Fitting an antibody to a rose WD40-like protein

How does an antibody hold a surface that is greasy in one place and charged in the next? Our site, on a putative WD40-like family transcription factor from Rosa chinensis, sets hydrophobic strands beside loops bearing lysines and acids. A binder has to cover the first without stranding the charges of the second. All the structures and outcomes here are computed, and none is measured.

Here is the target: MKGLLSNSSSLTDGSKFITVSSDKKGLIFDGKTAEKIGELSSKDSHKGSIYALSWSPDGKQILTVSADKSAKVWDICEDGNGKVN

And here is the starting antibody Fv: VH: EVQLQESGPSLVKPSQTLSLTCSVTGDTSIYYLYSWIRKFPGNKLEYMGYINFLGETYYHPSLKSRISITRDTSKNQYYLQLNSVTTEDTATYYCARSLKGYWGQGTSVTVSS VL: DIVLTQSPATLSVTPGDSVSLSCRASQSVGKYLHWYQQKSHESPRLLIKYARVLLSGIPSRFSGSGSGTDFTLSINSVETEDFGMYFCQQYDDLPFTFGGGTKLEIK

The predicted pose of the binder on its target:
């Protein structure tokens, strides 16, 4: 069942997790229901595969590292979406 | 534009199984939570359960012995099955995509001999 | 189960009036409270999520406030299209539950 999840990171209290979809978007989910609650902005998306994801300890930011040789920090907005810092 | 539409019988006899289909068009992403909610006469709303993108289900405890929520992602359809119905199951049934605020039009189901 | 109590049950107003609808939870739900509008013969329409986040396309005369157990939906200068039922829903703990509704009707 869980074989569809790759490259994911859970917030330490379990309230949220982020994973990469097959189309290379970062998707943010509720930890209880696994409902999609937001995504990383497609405008600022990486140009290569994301191979590392991490939440900041306070849950306000996400770090992504990509095969395009870049890393991005994303701020998590009140609407649930992430935008590049 | 996403649209959700419920379909199924409007009349079901007591002790039978109620089967409803939710058809999704437009944005058919499976990553959302697809829920079944019913509204009883008198405007009381009850959250019946959901199915998430992993195919995991949740059922209201009062319905757990009688309810099944399933899906066919190739058809963009979500299904409700409620066994052993009684007149107390008479309600308008909705499928919905939570947090995005997309609800179907609702389908009225009467359980009567 | 978390019980949501909405008051008043019915609110009769004239277009142009400003109103507040109350929803009280039997235990804290944090910010995980949503507001729906349902007009006659229509499906519920989500107005506000997370207590105060207005959905796209919802008029700015609608606003939400509160956290924990006490929540308010406010409509500044009611328009004729606003009459109908209003429900709150908690989305914090399963089973998710709805309030009994407030009917907003023309005086």

Numbering runs sequentially along each chain. Antibody residues are marked heavy or light, and the rest belong to the target. The baseline is the best design so far, initially this one.

We begin with heavy L54F/light K49Y, or in our notation, heavy L54->F/light K49->Y. The leucine, in CDR-H2, grazes A34, and the framework lysine grazes D79. Predicted affinity is badly compromised. The model cannot place this mutant reliably, leaving no contacts to read. Added bulk or lost charge near D79 could be responsible.

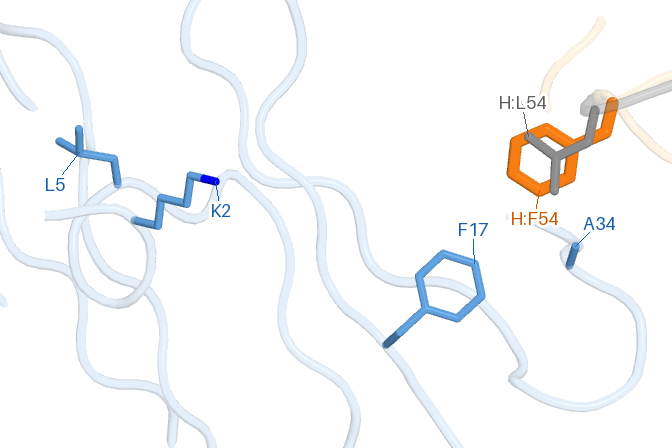
Heavy L54->F near target K2, L5, F17 and A34, with the old side chain gray, the new one orange and target residues blue. In every panel, a dashed line is a polar contact in that particular model; the text follows the consensus of the predictions, so the two can differ.

Next comes heavy L54->V/light R52->I. Again the leucine only brushes A34, while the CDR-L2 arginine forms a salt bridge with E78. This mutant is expected to lose a great deal of affinity, and its pose is uncertain. Isoleucine cannot pair with an acid, a plausible cost, although both mutants so far also give up heavy L54.

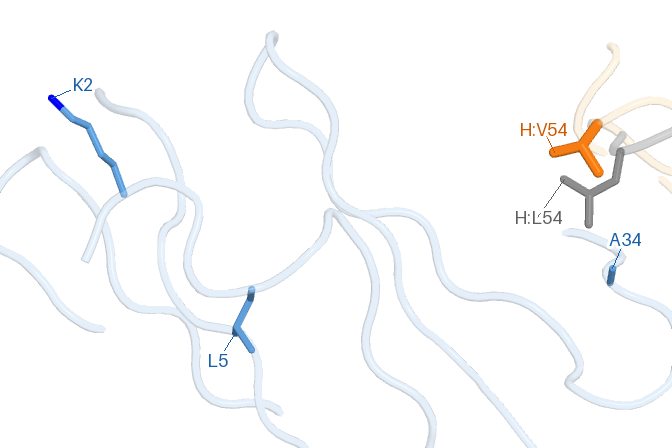
Heavy L54->V with target K2, L5 and A34.

Now take heavy N52->Y alone. This CDR-H2 asparagine hydrogen-bonds to the backbone of T33 and rests against A34. Predicted binding strength is far below the baseline, and no dependable pose emerges. A small amide presumably fits this stretch of backbone in a way that a large ring cannot.

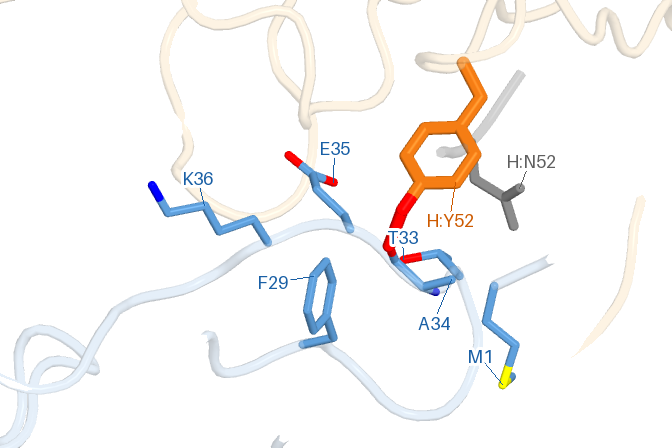
Heavy N52->Y beside the target loop containing T33, A34 and E35.

In heavy S29->D/S98->T, the first serine, in CDR-H1, has no lasting contact, and the second, in CDR-H3, skims E35. Relative to the baseline, the mutant is predicted to bind better. The aspartate just reaches K2, and the threonine still skims E35. Heavy Y31 trades its contacts with K36 for a hydrogen bond to the G3 backbone, and heavy L99 leaves I37. An acid near a lysine may help, but the contacts don't clearly explain the gain. Both changes enter the baseline.

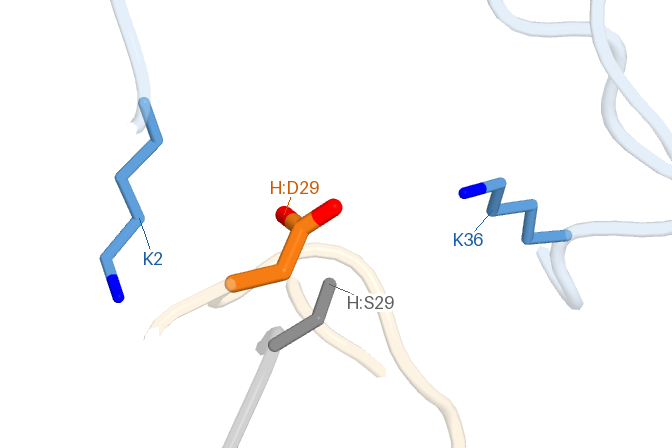
Heavy S29->D with target K2 and K36.

Consider heavy L33->V/L99->F. The CDR-H1 leucine lies against T33 and E35, and the CDR-H3 leucine against E35. The modelled association deteriorates sharply, with no trustworthy pose. Shortening one side chain while enlarging the other may spoil the fit around E35, but we cannot separate their effects.

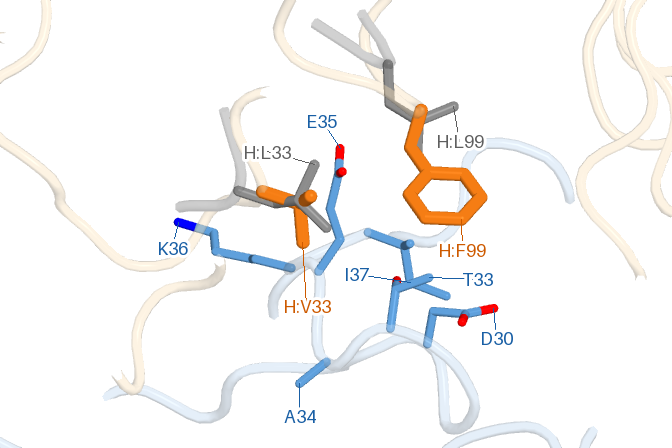
Heavy L33->V/L99->F around target T33, E35 and I37.

Then we have heavy I30->Y/L99->P. The CDR-H1 isoleucine lightly touches K2, and the leucine again sits on E35. Predicted affinity is greatly diminished. The tyrosine finds no stable partner and the proline hardly reaches E35, though heavy Y31 recovers its K36 contacts. Proline may both weaken the packing and constrain CDR-H3, with the tyrosine's share unknown.

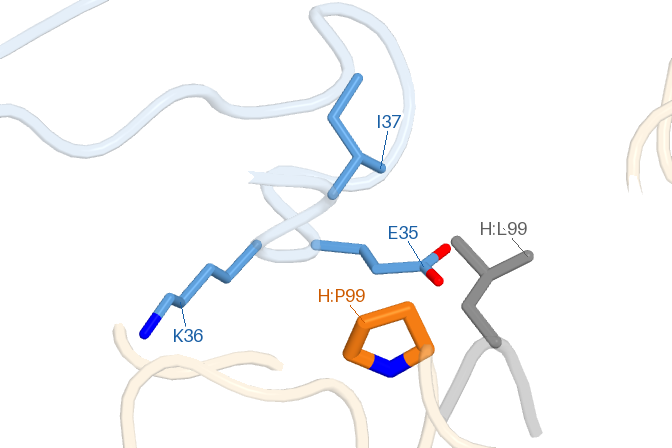
Heavy L99->P with target E35, K36 and I37.

On the other chain, light Y50->W/F96->W replaces a CDR-L2 tyrosine that brushes I37, E78 and D79, and a CDR-L3 phenylalanine that brushes T33. Computed affinity is compromised. Light W50 presses on I37 and D79, and light W96 on T33, but the pose shifts. Heavy Y31 leaves G3 and L5 for K36, heavy Y50 loses T33, and heavy R97 gains a salt bridge to E35. The larger rings seem to win their contacts by displacing others.

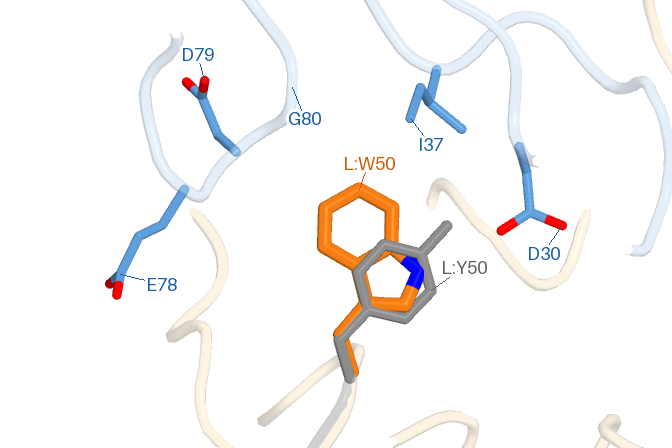
Light Y50->W near target I37, E78 and D79, with the old binder laid onto the new pose.

What about light Y91->K? This CDR-L3 tyrosine leans on E35. The mutant is expected to gain affinity. The lysine makes a salt bridge with E35, and heavy T98 adds a hydrogen bond to the same acid, while heavy Y31 loses its bond to G3. As the only change, the lysine earns the credit, probably because a positive charge suits a carboxylate better than a ring does. We carry it forward.

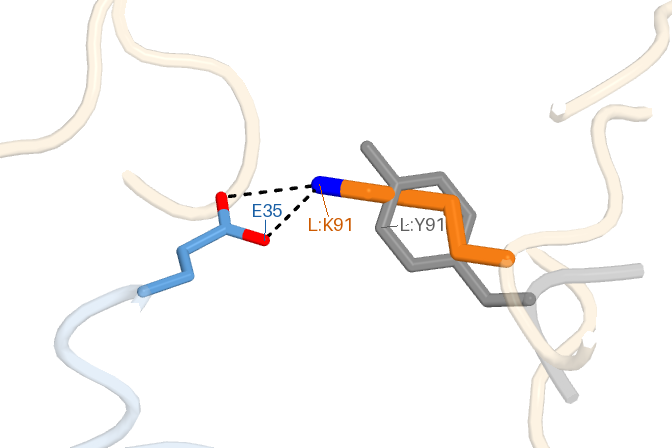
Light Y91->K with target E35.

Heavy D29->W changes an aspartate that, in this baseline, has no consistent contact. Predicted binding strength is much lower. Yet the tryptophan hydrogen-bonds to the K2 backbone and lies against K2, G3, K25 and L27. Heavy Y31 also engages G3, and heavy F53 reaches L5. These contacts don't explain the loss, so a fuller interface is no guarantee of a better prediction.

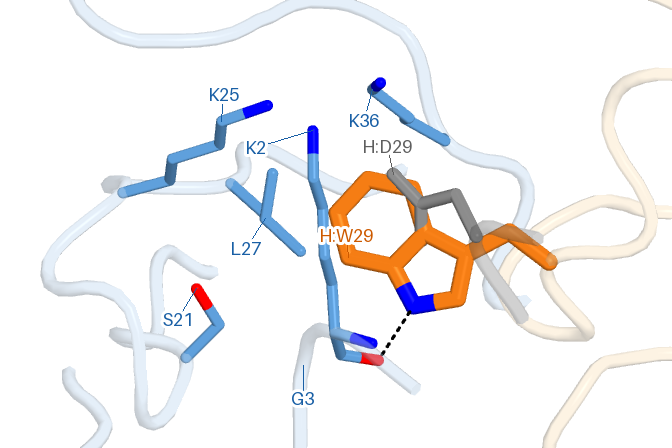
Heavy D29->W among target K2, G3, K25 and L27.

With heavy D29->F/K100->E, we change the same aspartate and a CDR-H3 lysine, neither in regular contact with the target. The model suggests that this mutant binds better than the baseline. The phenylalanine settles on L27 and K36, and the glutamate just reaches K36. Heavy Y31 bonds to and packs against G3, heavy F53 reaches L5, and heavy T98 loses its bond to E35. The smaller ring may fit where tryptophan does not, and the charge reversal may suit K36, but neither is tested alone. Both join the baseline.

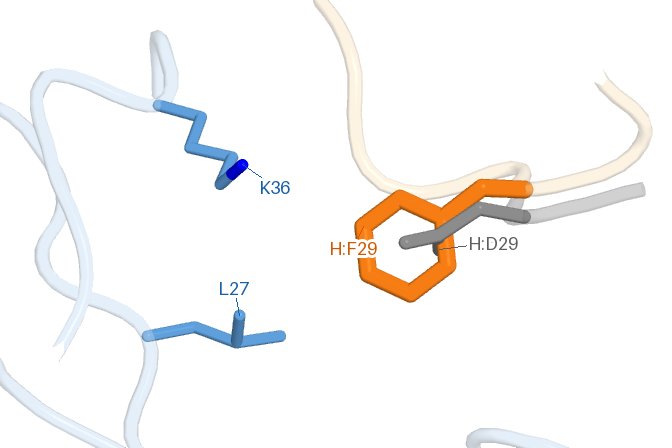
Heavy D29->F with target L27 and K36.

Back in CDR-H2, we try heavy N52->D/F53->L. The asparagine holds the T33 backbone and touches A34, while the phenylalanine covers L5, F17, F29 and A34 of the target. Predicted association deteriorates severely, and the pose is unresolved. Aspartate lacks the amide's hydrogen-bond donor, and leucine offers less surface to the hydrophobic patch. Either could matter.

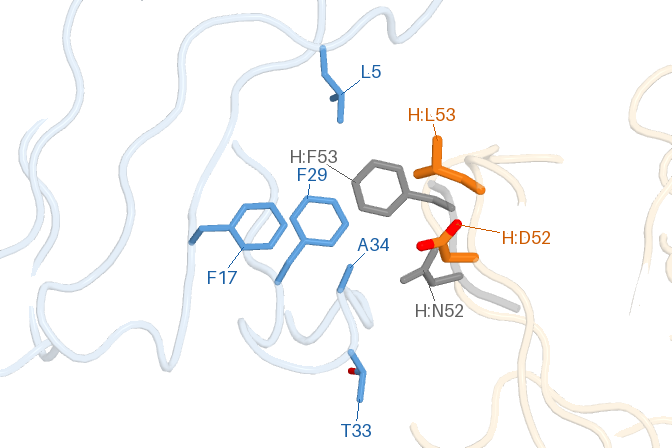
Heavy N52->D/F53->L near target L5, F17, F29, T33 and A34, with the mutant laid onto the baseline pose.

Here is heavy L99->P by itself, at a leucine now resting on E35 and I37. Modelled affinity is greatly diminished. Proline touches E35 and K36 but not I37. Heavy F29 loses L27 and K36, and heavy Y31 swaps its G3 hydrogen bond for one to the K36 backbone. A new salt bridge from light K31 to E78 does not compensate. Proline alone is therefore costly, perhaps because a reshaped CDR-H3 unsettles CDR-H1.

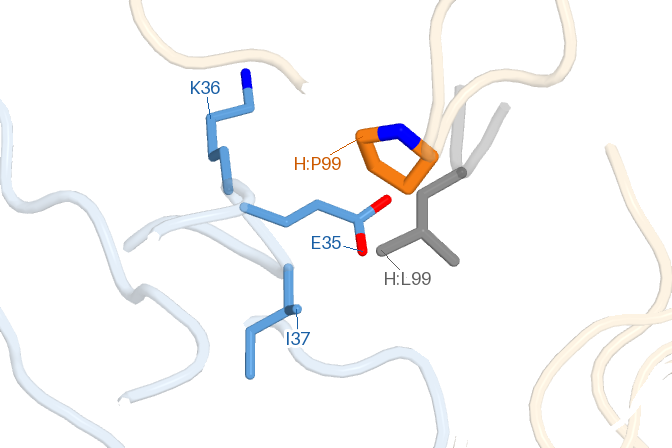
Heavy L99->P as a single change, with target E35, K36 and I37.

Heavy Y31->F/light Y50->H changes two tyrosines. The heavy one bonds to the G3 backbone and covers G3, L5, L27 and F29 of the target, and the light one rests on D79. Predicted affinity falls. Phenylalanine keeps the packing but loses the hydrogen bond, while histidine leaves D79 and merely grazes E78. Either loss could contribute.

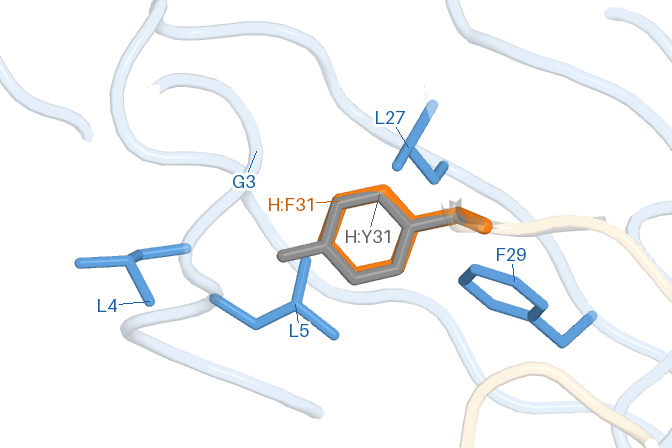
Heavy Y31->F with target G3, L5, L27 and F29.

Light D92->N alters a CDR-L3 residue that has a backbone hydrogen bond with K32. The mutant is expected to keep about the same affinity. Asparagine only brushes K32, which suggests that neither that bond nor this charge contributes much. The baseline keeps its aspartate.

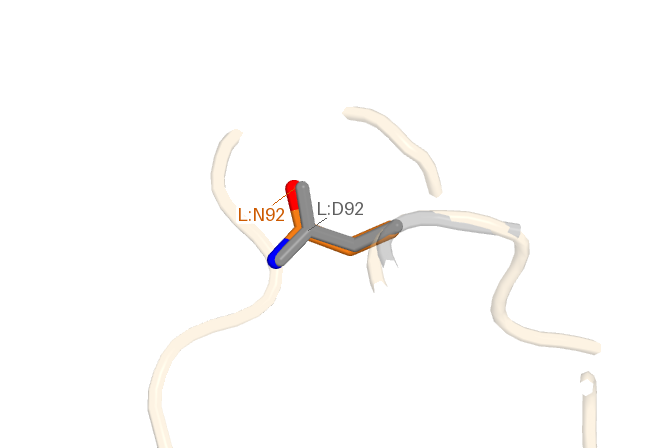
Light D92->N, with no target residue close enough to be drawn.

In heavy Y32->G/N52->R, the CDR-H1 tyrosine lies on K36 and the asparagine still holds the T33 backbone. Predicted binding strength is far below the baseline, with no credible pose. Glycine gives up the ring, and arginine may be too long for the asparagine's place. Every mutant replacing heavy N52 fares badly, although only the tyrosine change isolates it.

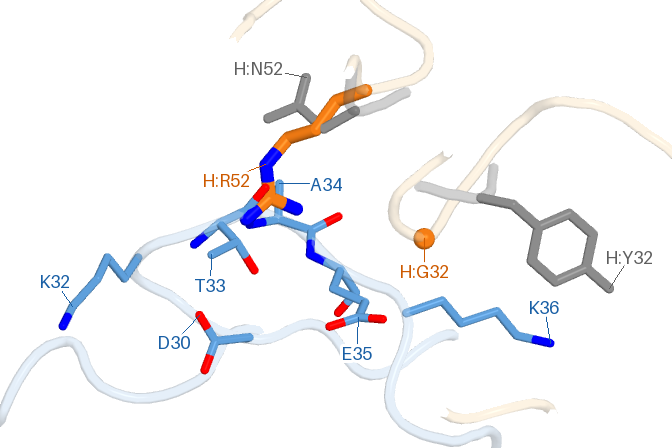
Heavy Y32->G/N52->R near target T33, A34 and K36, with the mutant laid onto the baseline pose.

The best design overall thus carries heavy S29->F/S98->T/K100->E and light Y91->K. It has a confidently modelled interface and is predicted to bind far better than the start.

Its sequence is: VH: EVQLQESGPSLVKPSQTLSLTCSVTGDTFIYYLYSWIRKFPGNKLEYMGYINFLGETYYHPSLKSRISITRDTSKNQYYLQLNSVTTEDTATYYCARTLEGYWGQGTSVTVSS VL: DIVLTQSPATLSVTPGDSVSLSCRASQSVGKYLHWYQQKSHESPRLLIKYARVLLSGIPSRFSGSGSGTDFTLSINSVETEDFGMYFCQQKDDLPFTFGGGTKLEIK

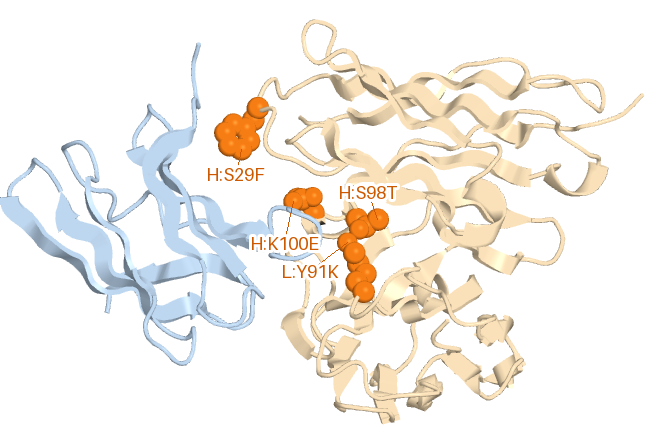
The final complex, with the target pale blue, the antibody pale orange and side chains that differ from the start as orange spheres.

So what does this target want? The predictions favor aromatic cover for its L5, F17, L27 and F29 patch, supplied by heavy Y31 and F53, with the tyrosine also bonding to G3. At the edge, they favor heavy F29 together with heavy E100, and heavy Y32 against K36. Along the loop from T33 to E35, they favor the small amide of heavy N52, flanked by heavy Y50 and the leucines at heavy 33 and 99.

For the acids, they favor positive partners, most clearly light K91 for E35. The best design also keeps light R52 at E78, and light K49 and Y50 at D79. Light D93 pairs with K32, while light 92 tolerates acid or amide. The predictions argue against proline at heavy 99, tryptophan at heavy 29, paired tryptophans at light 50 and 96, and replacing heavy N52, and they counsel caution at heavy L54. Matching size and charge serves better in these models than simply adding contact.